# Designing a minibinder against thioredoxin

The target was thioredoxin, a small redox protein, and the starting design was an 88-residue minibinder.

Target sequence: MAARINEQQFEEKVLKADKPVLVDFYSDTCIPCKRMAGVLGEIEDDYDGKLDVFKINVNYEQGLAGKYEVMSAPTLIYFIHGEQQWRLTGVVKREEITKLVTDI

Starting design: SEAETERLEAEAEKEVKDDMSKAFEILDKSDKPNAKEVAEDFSRIEMGLFRVIKDAFRKNGPAAAEEVRRILKEAFEGMNEVLEEFKQ

Predicted starting complex, target first:
Amino acid sequence: MAARINEQQFEEKVLKADKPVLVDFYSDTCIPCKRMAGVLGEIEDDYDGKLDVFKINVNYEQGLAGKYEVMSAPTLIYFIHGEQQWRLTGVVKREEITKLVTDI
Amino acid sequence: SEAETERLEAEAEKEVKDDMSKAFEILDKSDKPNAKEVAEDFSRIEMGLFRVIKDAFRKNGPAAAEEVRRILKEAFEGMNEVLEEFKQ
């Protein structure tokens, strides 16, 4: 299960990361976010050592949500060396995510 | 006071969470094809409401409570009208 991070941890764990990072912007009330969390948990397990997965609560990390123009939950953003590569909004299938992360 | 402001702000945030949880549950149980799009719209509204609450209490302290209550009431009345199409 992806760890929840705040803005300070985002700098260290996402922007300064050596490995690619998937960041899940979610909210506690969002039922589709729970489905996305399940999919991302499977990906975290399968790609252990190859990429990291974190989650950010959009209602409490409003500065980060604003900075990355996250307008709704769930939103998934893929980072490599702190640079945004792509994003997906809403719940997507595992295959949509794995296709994008394996084309490194 | 800052303590009173924080308490009132937290109460407003809790009201949003409680009402949004009910709304998302209705949408999640629905078989209607556009339920996903409406849930995304409601997610945008929730994010906006949290921002409005923070901004109002930052600007006006405890005096923001009446304005915030009015905004939340109007927002959820509108969302509840939409939700009627998604209840069985």

All structures and binding outcomes here were computed predictions, not measurements.

The binder met the target with two helices. On helix 1, K17 lay against target T29 and Y60, hydrogen bonding to the latter. Binder M20 rested on target T29, and binder F24 covered target T29 and C30. Binder D28 touched target I31 and formed a salt bridge with target R35.

On helix 2, S43 and R44 leaned on target S72, and S43 hydrogen bonded to the backbone of target A73. Binder E46 hydrogen bonded to target S27, T29 and N59. Binder M47 packed against target V58, M71 and S72, and binder F50 against target N59 and Y60.

Each new design was made from the running best and compared with it. Mutation positions always refer to the binder.

## 1. F to Y at position 24

The F to Y change at position 24 was predicted to be neutral for binding. The new ring still covered target T29 and C30 and also reached I31. The added hydroxyl seemed tolerated but found no hydrogen-bond partner on the target, and the starting design remained the running best.

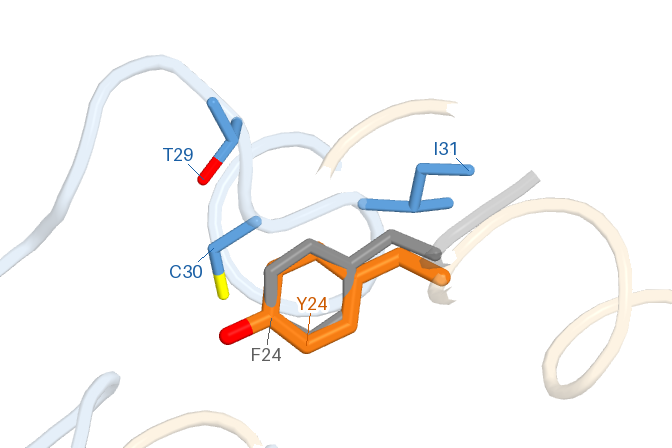
F to Y at position 24, with the old side chain gray, the new one orange, and target T29, C30 and I31 blue. Here and below, any dashes link polar atoms that lie close in one sampled model; the discussion ignores those that don't recur across predictions.

## 2. S to Y at position 43

With S to Y at position 43, predicted binding went down. Serine had sat against target S72 and hydrogen bonded to the backbone of A73, whereas the tyrosine design could not be placed reliably. Its hydroxyl, much farther from the helix, probably could not replace serine's bond.

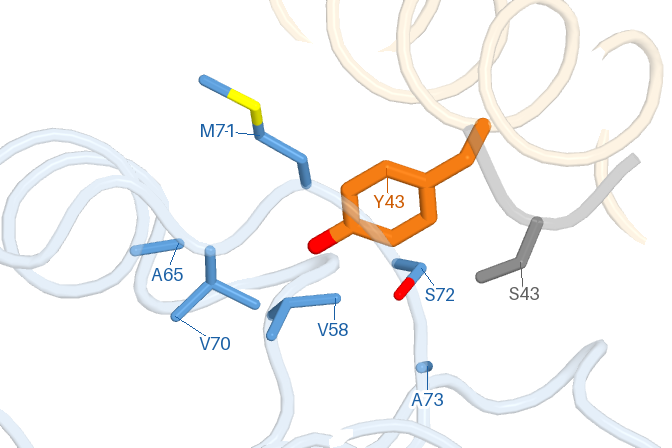
S to Y at position 43, near target V58, M71, S72 and A73.

## 3. S to W at position 43

After S to W at position 43, the binder showed a loss in predicted affinity relative to the running best. No dependable binding arrangement emerged. The broad indole may have fitted poorly where serine had met target S72 and A73, and S43 stayed.

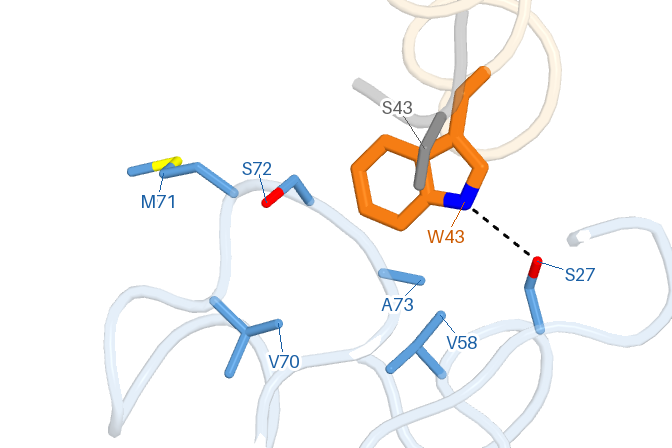
S to W at position 43, near target S27, V58, S72 and A73.

## 4. E to L at position 46

The E to L change at position 46 hurt predicted binding. Glutamate had hydrogen bonded to target S27, T29 and N59, and with leucine the binder's placement became uncertain. A hydrocarbon side chain cannot make those bonds, which likely left this polar patch without a partner.

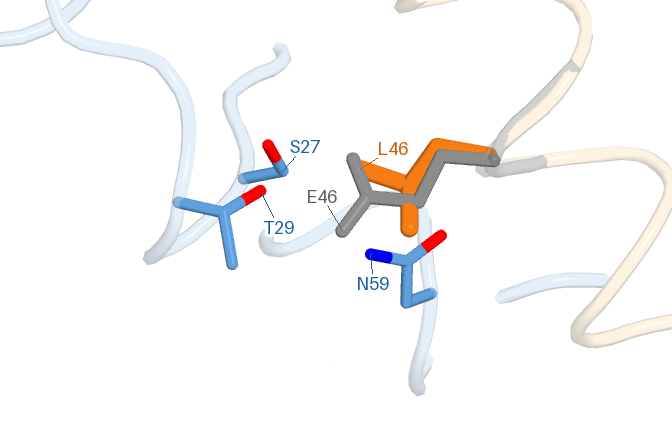
E to L at position 46, laid onto the earlier design's pose, with target S27, T29 and N59.

## 5. S to F at position 43

When S to F was made at position 43, modelled binding stayed about level. Phenylalanine gave up serine's backbone hydrogen bond but spread across target V58, V70, M71, S72 and A73. Elsewhere, binder K17 gained contact with target D28, while binder D28 lost its packing against target I31 and binder E46 its packing against target N59.

Gains and losses plausibly cancelled. A ring could evidently fit here, so tyrosine and tryptophan may have suffered from their extra reach or polar groups. The mutation was not kept.

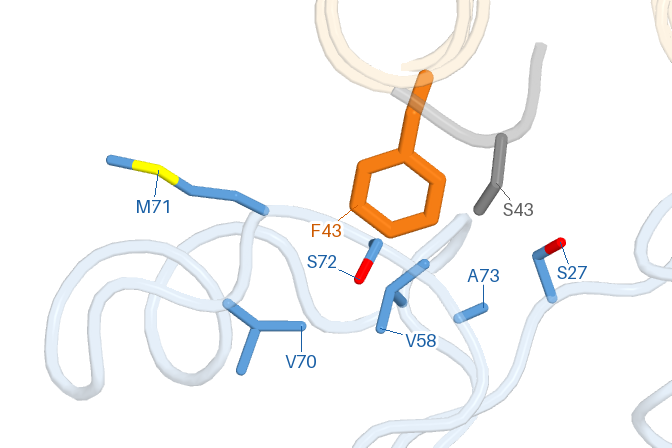
S to F at position 43, among target V58, V70, M71, S72 and A73.

## 6. E to Q at position 46

After E to Q at position 46, computed affinity fell below that of the running best, and the complex had no well-defined geometry. Glutamine is close to glutamate in shape, but it is uncharged and trades an acceptor oxygen for a donor group. This suggested that target S27, T29 and N59 favored the carboxylate itself.

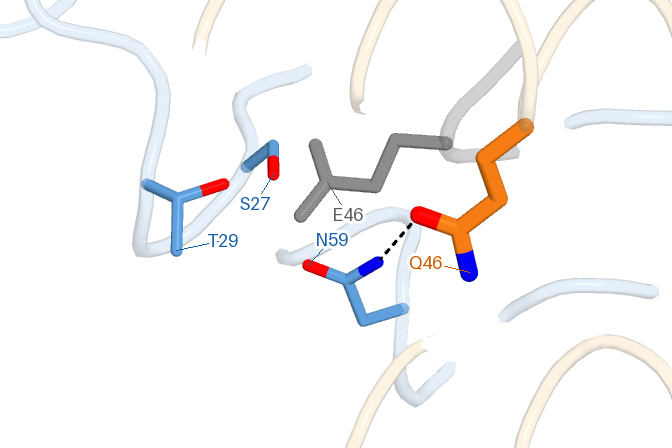
E to Q at position 46, beside target S27, T29 and N59.

## 7. S to D at position 21

The S to D change at position 21 was predicted to hurt binding. Serine, on helix 1, had only grazed target T29, and the aspartate design gave no trustworthy model of the complex. A charge at the interface edge may have been costly to shield from water, but so faint a contact did not establish the cause.

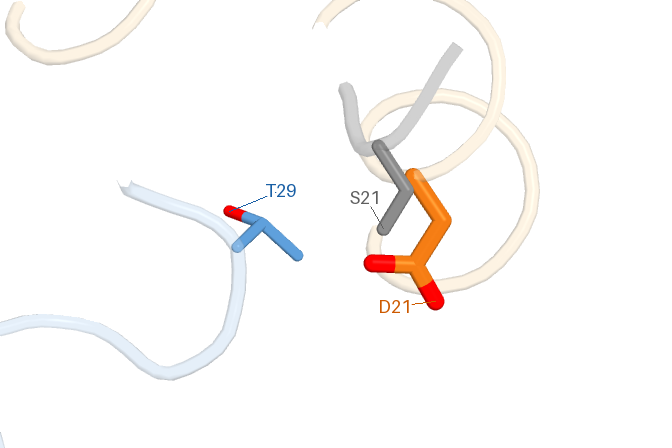
S to D at position 21, near target T29.

## 8. M to N at position 47

With M to N at position 47, expected binding to the target dropped. Methionine had packed against target V58, M71 and S72, while asparagine left the binding mode unresolved. A short polar amide was probably a poor match for the nonpolar side chains of target V58 and M71.

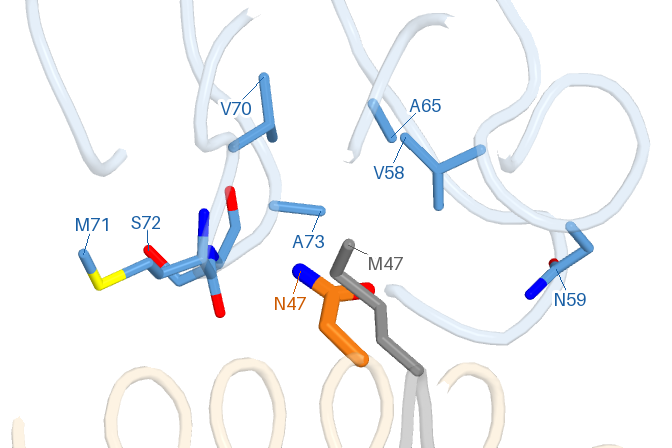
M to N at position 47, facing target V58, M71 and S72.

## 9. E to Y at position 46

After E to Y at position 46, the design lost predicted affinity against the running best, and its position on the target was in doubt. Tyrosine can hydrogen bond, but a hydroxyl on a bulky ring presumably could not reproduce glutamate's bonds to target S27, T29 and N59. The starting design was still the running best.

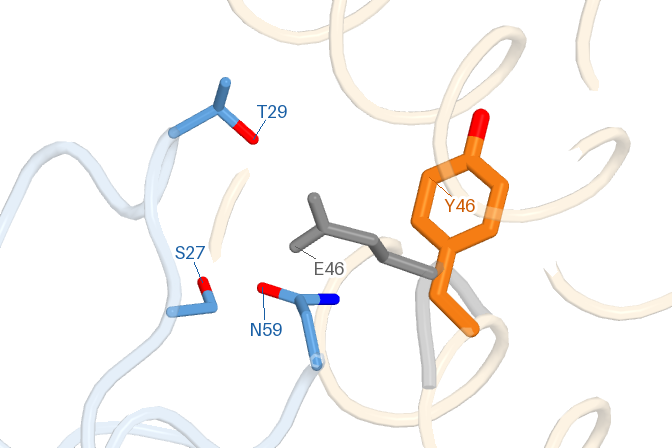
E to Y at position 46, with target S27, T29 and N59.

## 10. A to K at position 56

The A to K change at position 56 helped predicted binding. Neither residue at this helix 2 position made a lasting contact with the target, and elsewhere binder E46 lost its hydrogen bond to target N59. The contacts therefore did not explain the gain. This design became the running best, and K56 was carried forward.

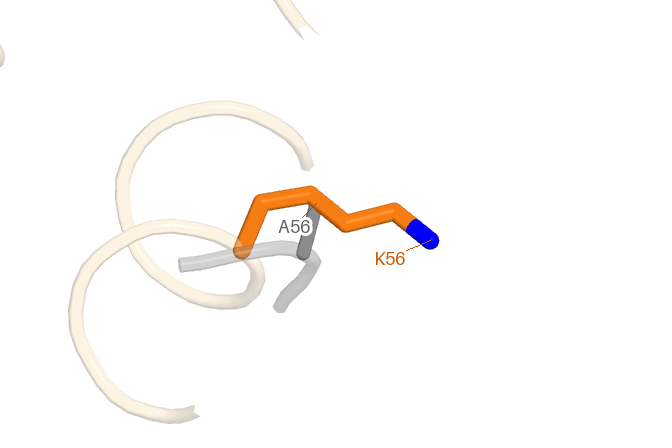
A to K at position 56, with no target residue close enough to draw.

## 11. E to D at position 40

When E to D was made at position 40, predicted binding stayed roughly put. Glutamate, on helix 2, had only brushed target S72, and the shorter aspartate hydrogen bonded to it. Such a bond may have done little more than replace one with water. E40 was retained.

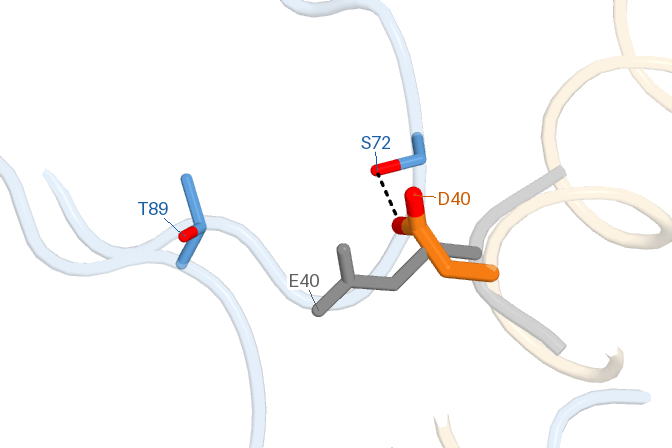
E to D at position 40, near target S72 and T89.

## 12. R to Q at position 51

After R to Q at position 51, modelled affinity was lower than that of the running best. Both side chains reached from helix 2 to lie against target Q62, so the contacts offered no clear reason. Arginine's charge or greater length may have mattered, and R51 stayed.

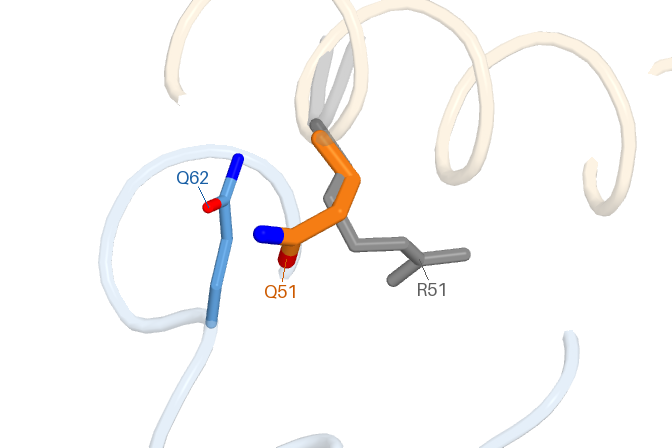
R to Q at position 51, beside target Q62.

## 13. F to L at position 24

The F to L change at position 24 weakened predicted binding. In the running best, phenylalanine covered target T29, C30 and I31, but leucine reached only T29. Hydrogen bonds from binder S43 to target A73 and from binder E46 to target S27 also disappeared. Binder M47 lost contact with target S72, though it gained a backbone hydrogen bond with target Q62. The ring seemed to help seat both helices, and leucine was not kept.

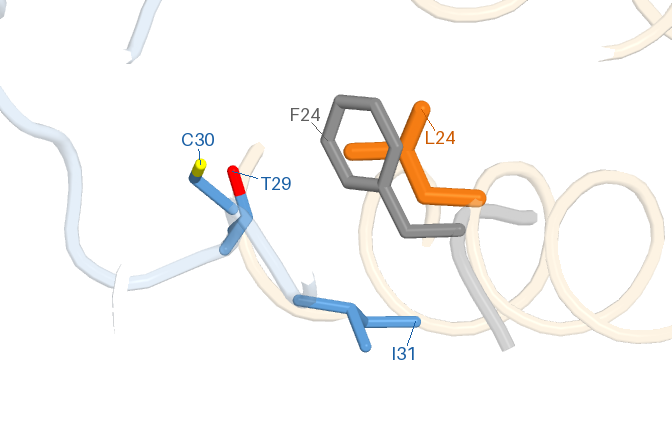
F to L at position 24, with target T29, C30 and I31.

## 14. E to I at position 13

With E to I at position 13, computed binding went down sharply. Glutamate, on helix 1, had made only marginal contact with target Y60, yet the isoleucine design could not be positioned with any certainty. A polar partner for that tyrosine may have been useful, but the contact did not account for so large a loss.

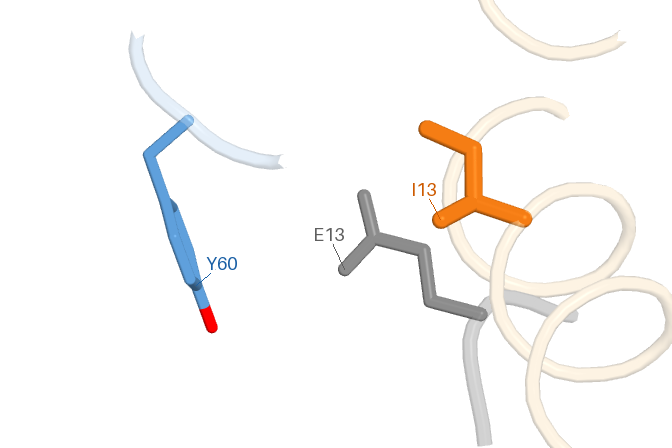
E to I at position 13, near target Y60.

## 15. M to I at position 47

After M to I at position 47, the binder showed a gain in predicted affinity over the running best. Isoleucine kept methionine's packing against target V58 and S72 but gave up M71. Being nonpolar, compact and less flexible, it may have fitted snugly while losing less freedom on binding. I47 joined K56 in the new running best.

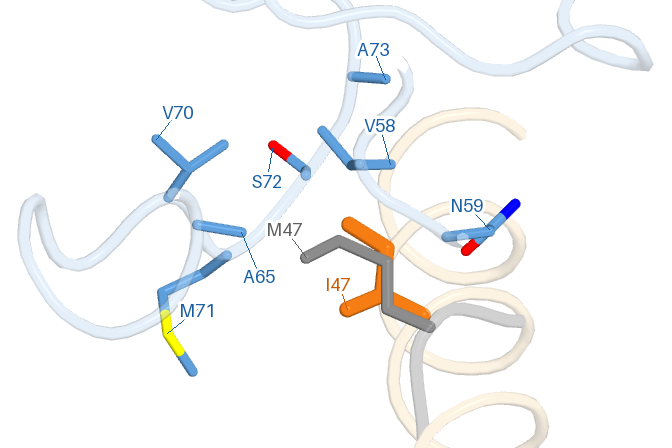
M to I at position 47, facing target V58, M71 and S72.

## 16. F to W at position 24

The F to W change at position 24 was predicted to help binding. Tryptophan retained the contacts with target T29, C30 and I31, extended to P32, and hydrogen bonded to T29. Binder E13 also gained a hydrogen bond to target Y60. The indole probably suited this patch by combining a wider nonpolar face with an NH donor. W24 was carried forward into the running best.

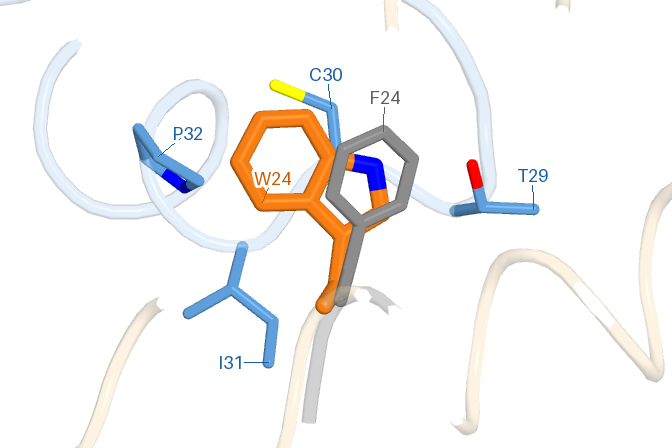
F to W at position 24, with target T29, C30, I31 and P32.

## 17. N to E at position 34

When N to E was made at position 34, expected binding was essentially unchanged. The position lay in a binder loop, and neither side chain consistently touched the target, so the new charge apparently had little to act on. N34 was retained.

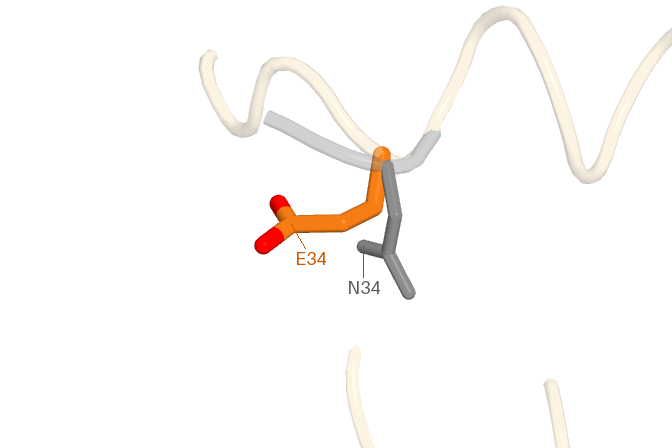
N to E at position 34, with no target residue near enough to show.

## 18. I to F at position 47

After I to F at position 47, the binder showed a large loss in predicted affinity relative to the running best. Isoleucine had nestled against target V58 and S72, whereas phenylalanine yielded no convincing complex. Its rigid ring was probably too bulky for the space, so I47 stayed.

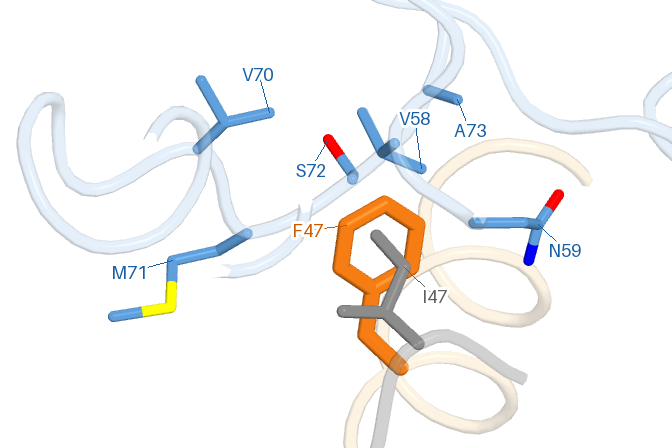
I to F at position 47, near target V58, V70, M71 and S72.

## The overall best and what the target favored

The overall best was design 16, carrying A to K at position 56, M to I at position 47 and F to W at position 24. It was predicted to bind far better than the starting design, and its interface was modelled with confidence.

Final design: SEAETERLEAEAEKEVKDDMSKAWEILDKSDKPNAKEVAEDFSRIEIGLFRVIKDKFRKNGPAAAEEVRRILKEAFEGMNEVLEEFKQ

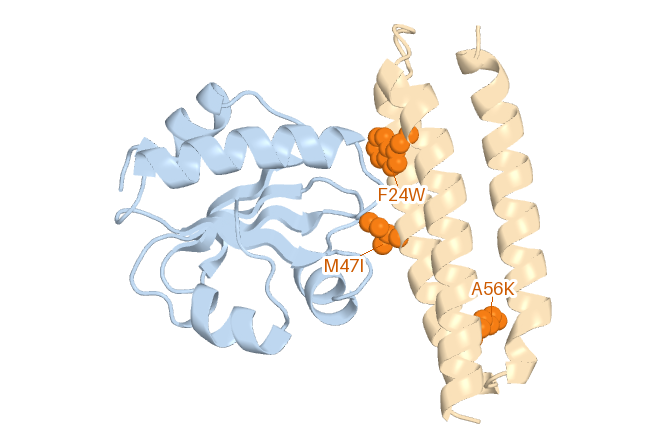
The whole final complex, with the target pale blue, the binder pale orange, and side chains that differ from the start as orange spheres.

On binder helix 1, the predictions favored a broad aromatic at position 24, ideally tryptophan, over target T29 to P32. Around it, binder E13 and K17 hydrogen bonded to target Y60, and binder M20 rested on target T29. Salt bridges joined binder K17 to target D28 and binder D28 to target R35.

On helix 2, they favored glutamate at position 46 for the hydroxyls of target S27 and T29, and a compact aliphatic residue at position 47 against target V58. Serine sufficed at position 43, where phenylalanine only matched it. Arginine was preferred to glutamine at position 51, and lysine to alanine at position 56, both for unclear reasons. Binder F50 covered target N59 and Y60 but was never varied.

The predictions argued against replacing E46, shrinking position 24 to leucine, or placing aspartate at 21, tyrosine or tryptophan at 43, or asparagine at 47. They weighed most heavily against isoleucine at position 13 and phenylalanine at position 47.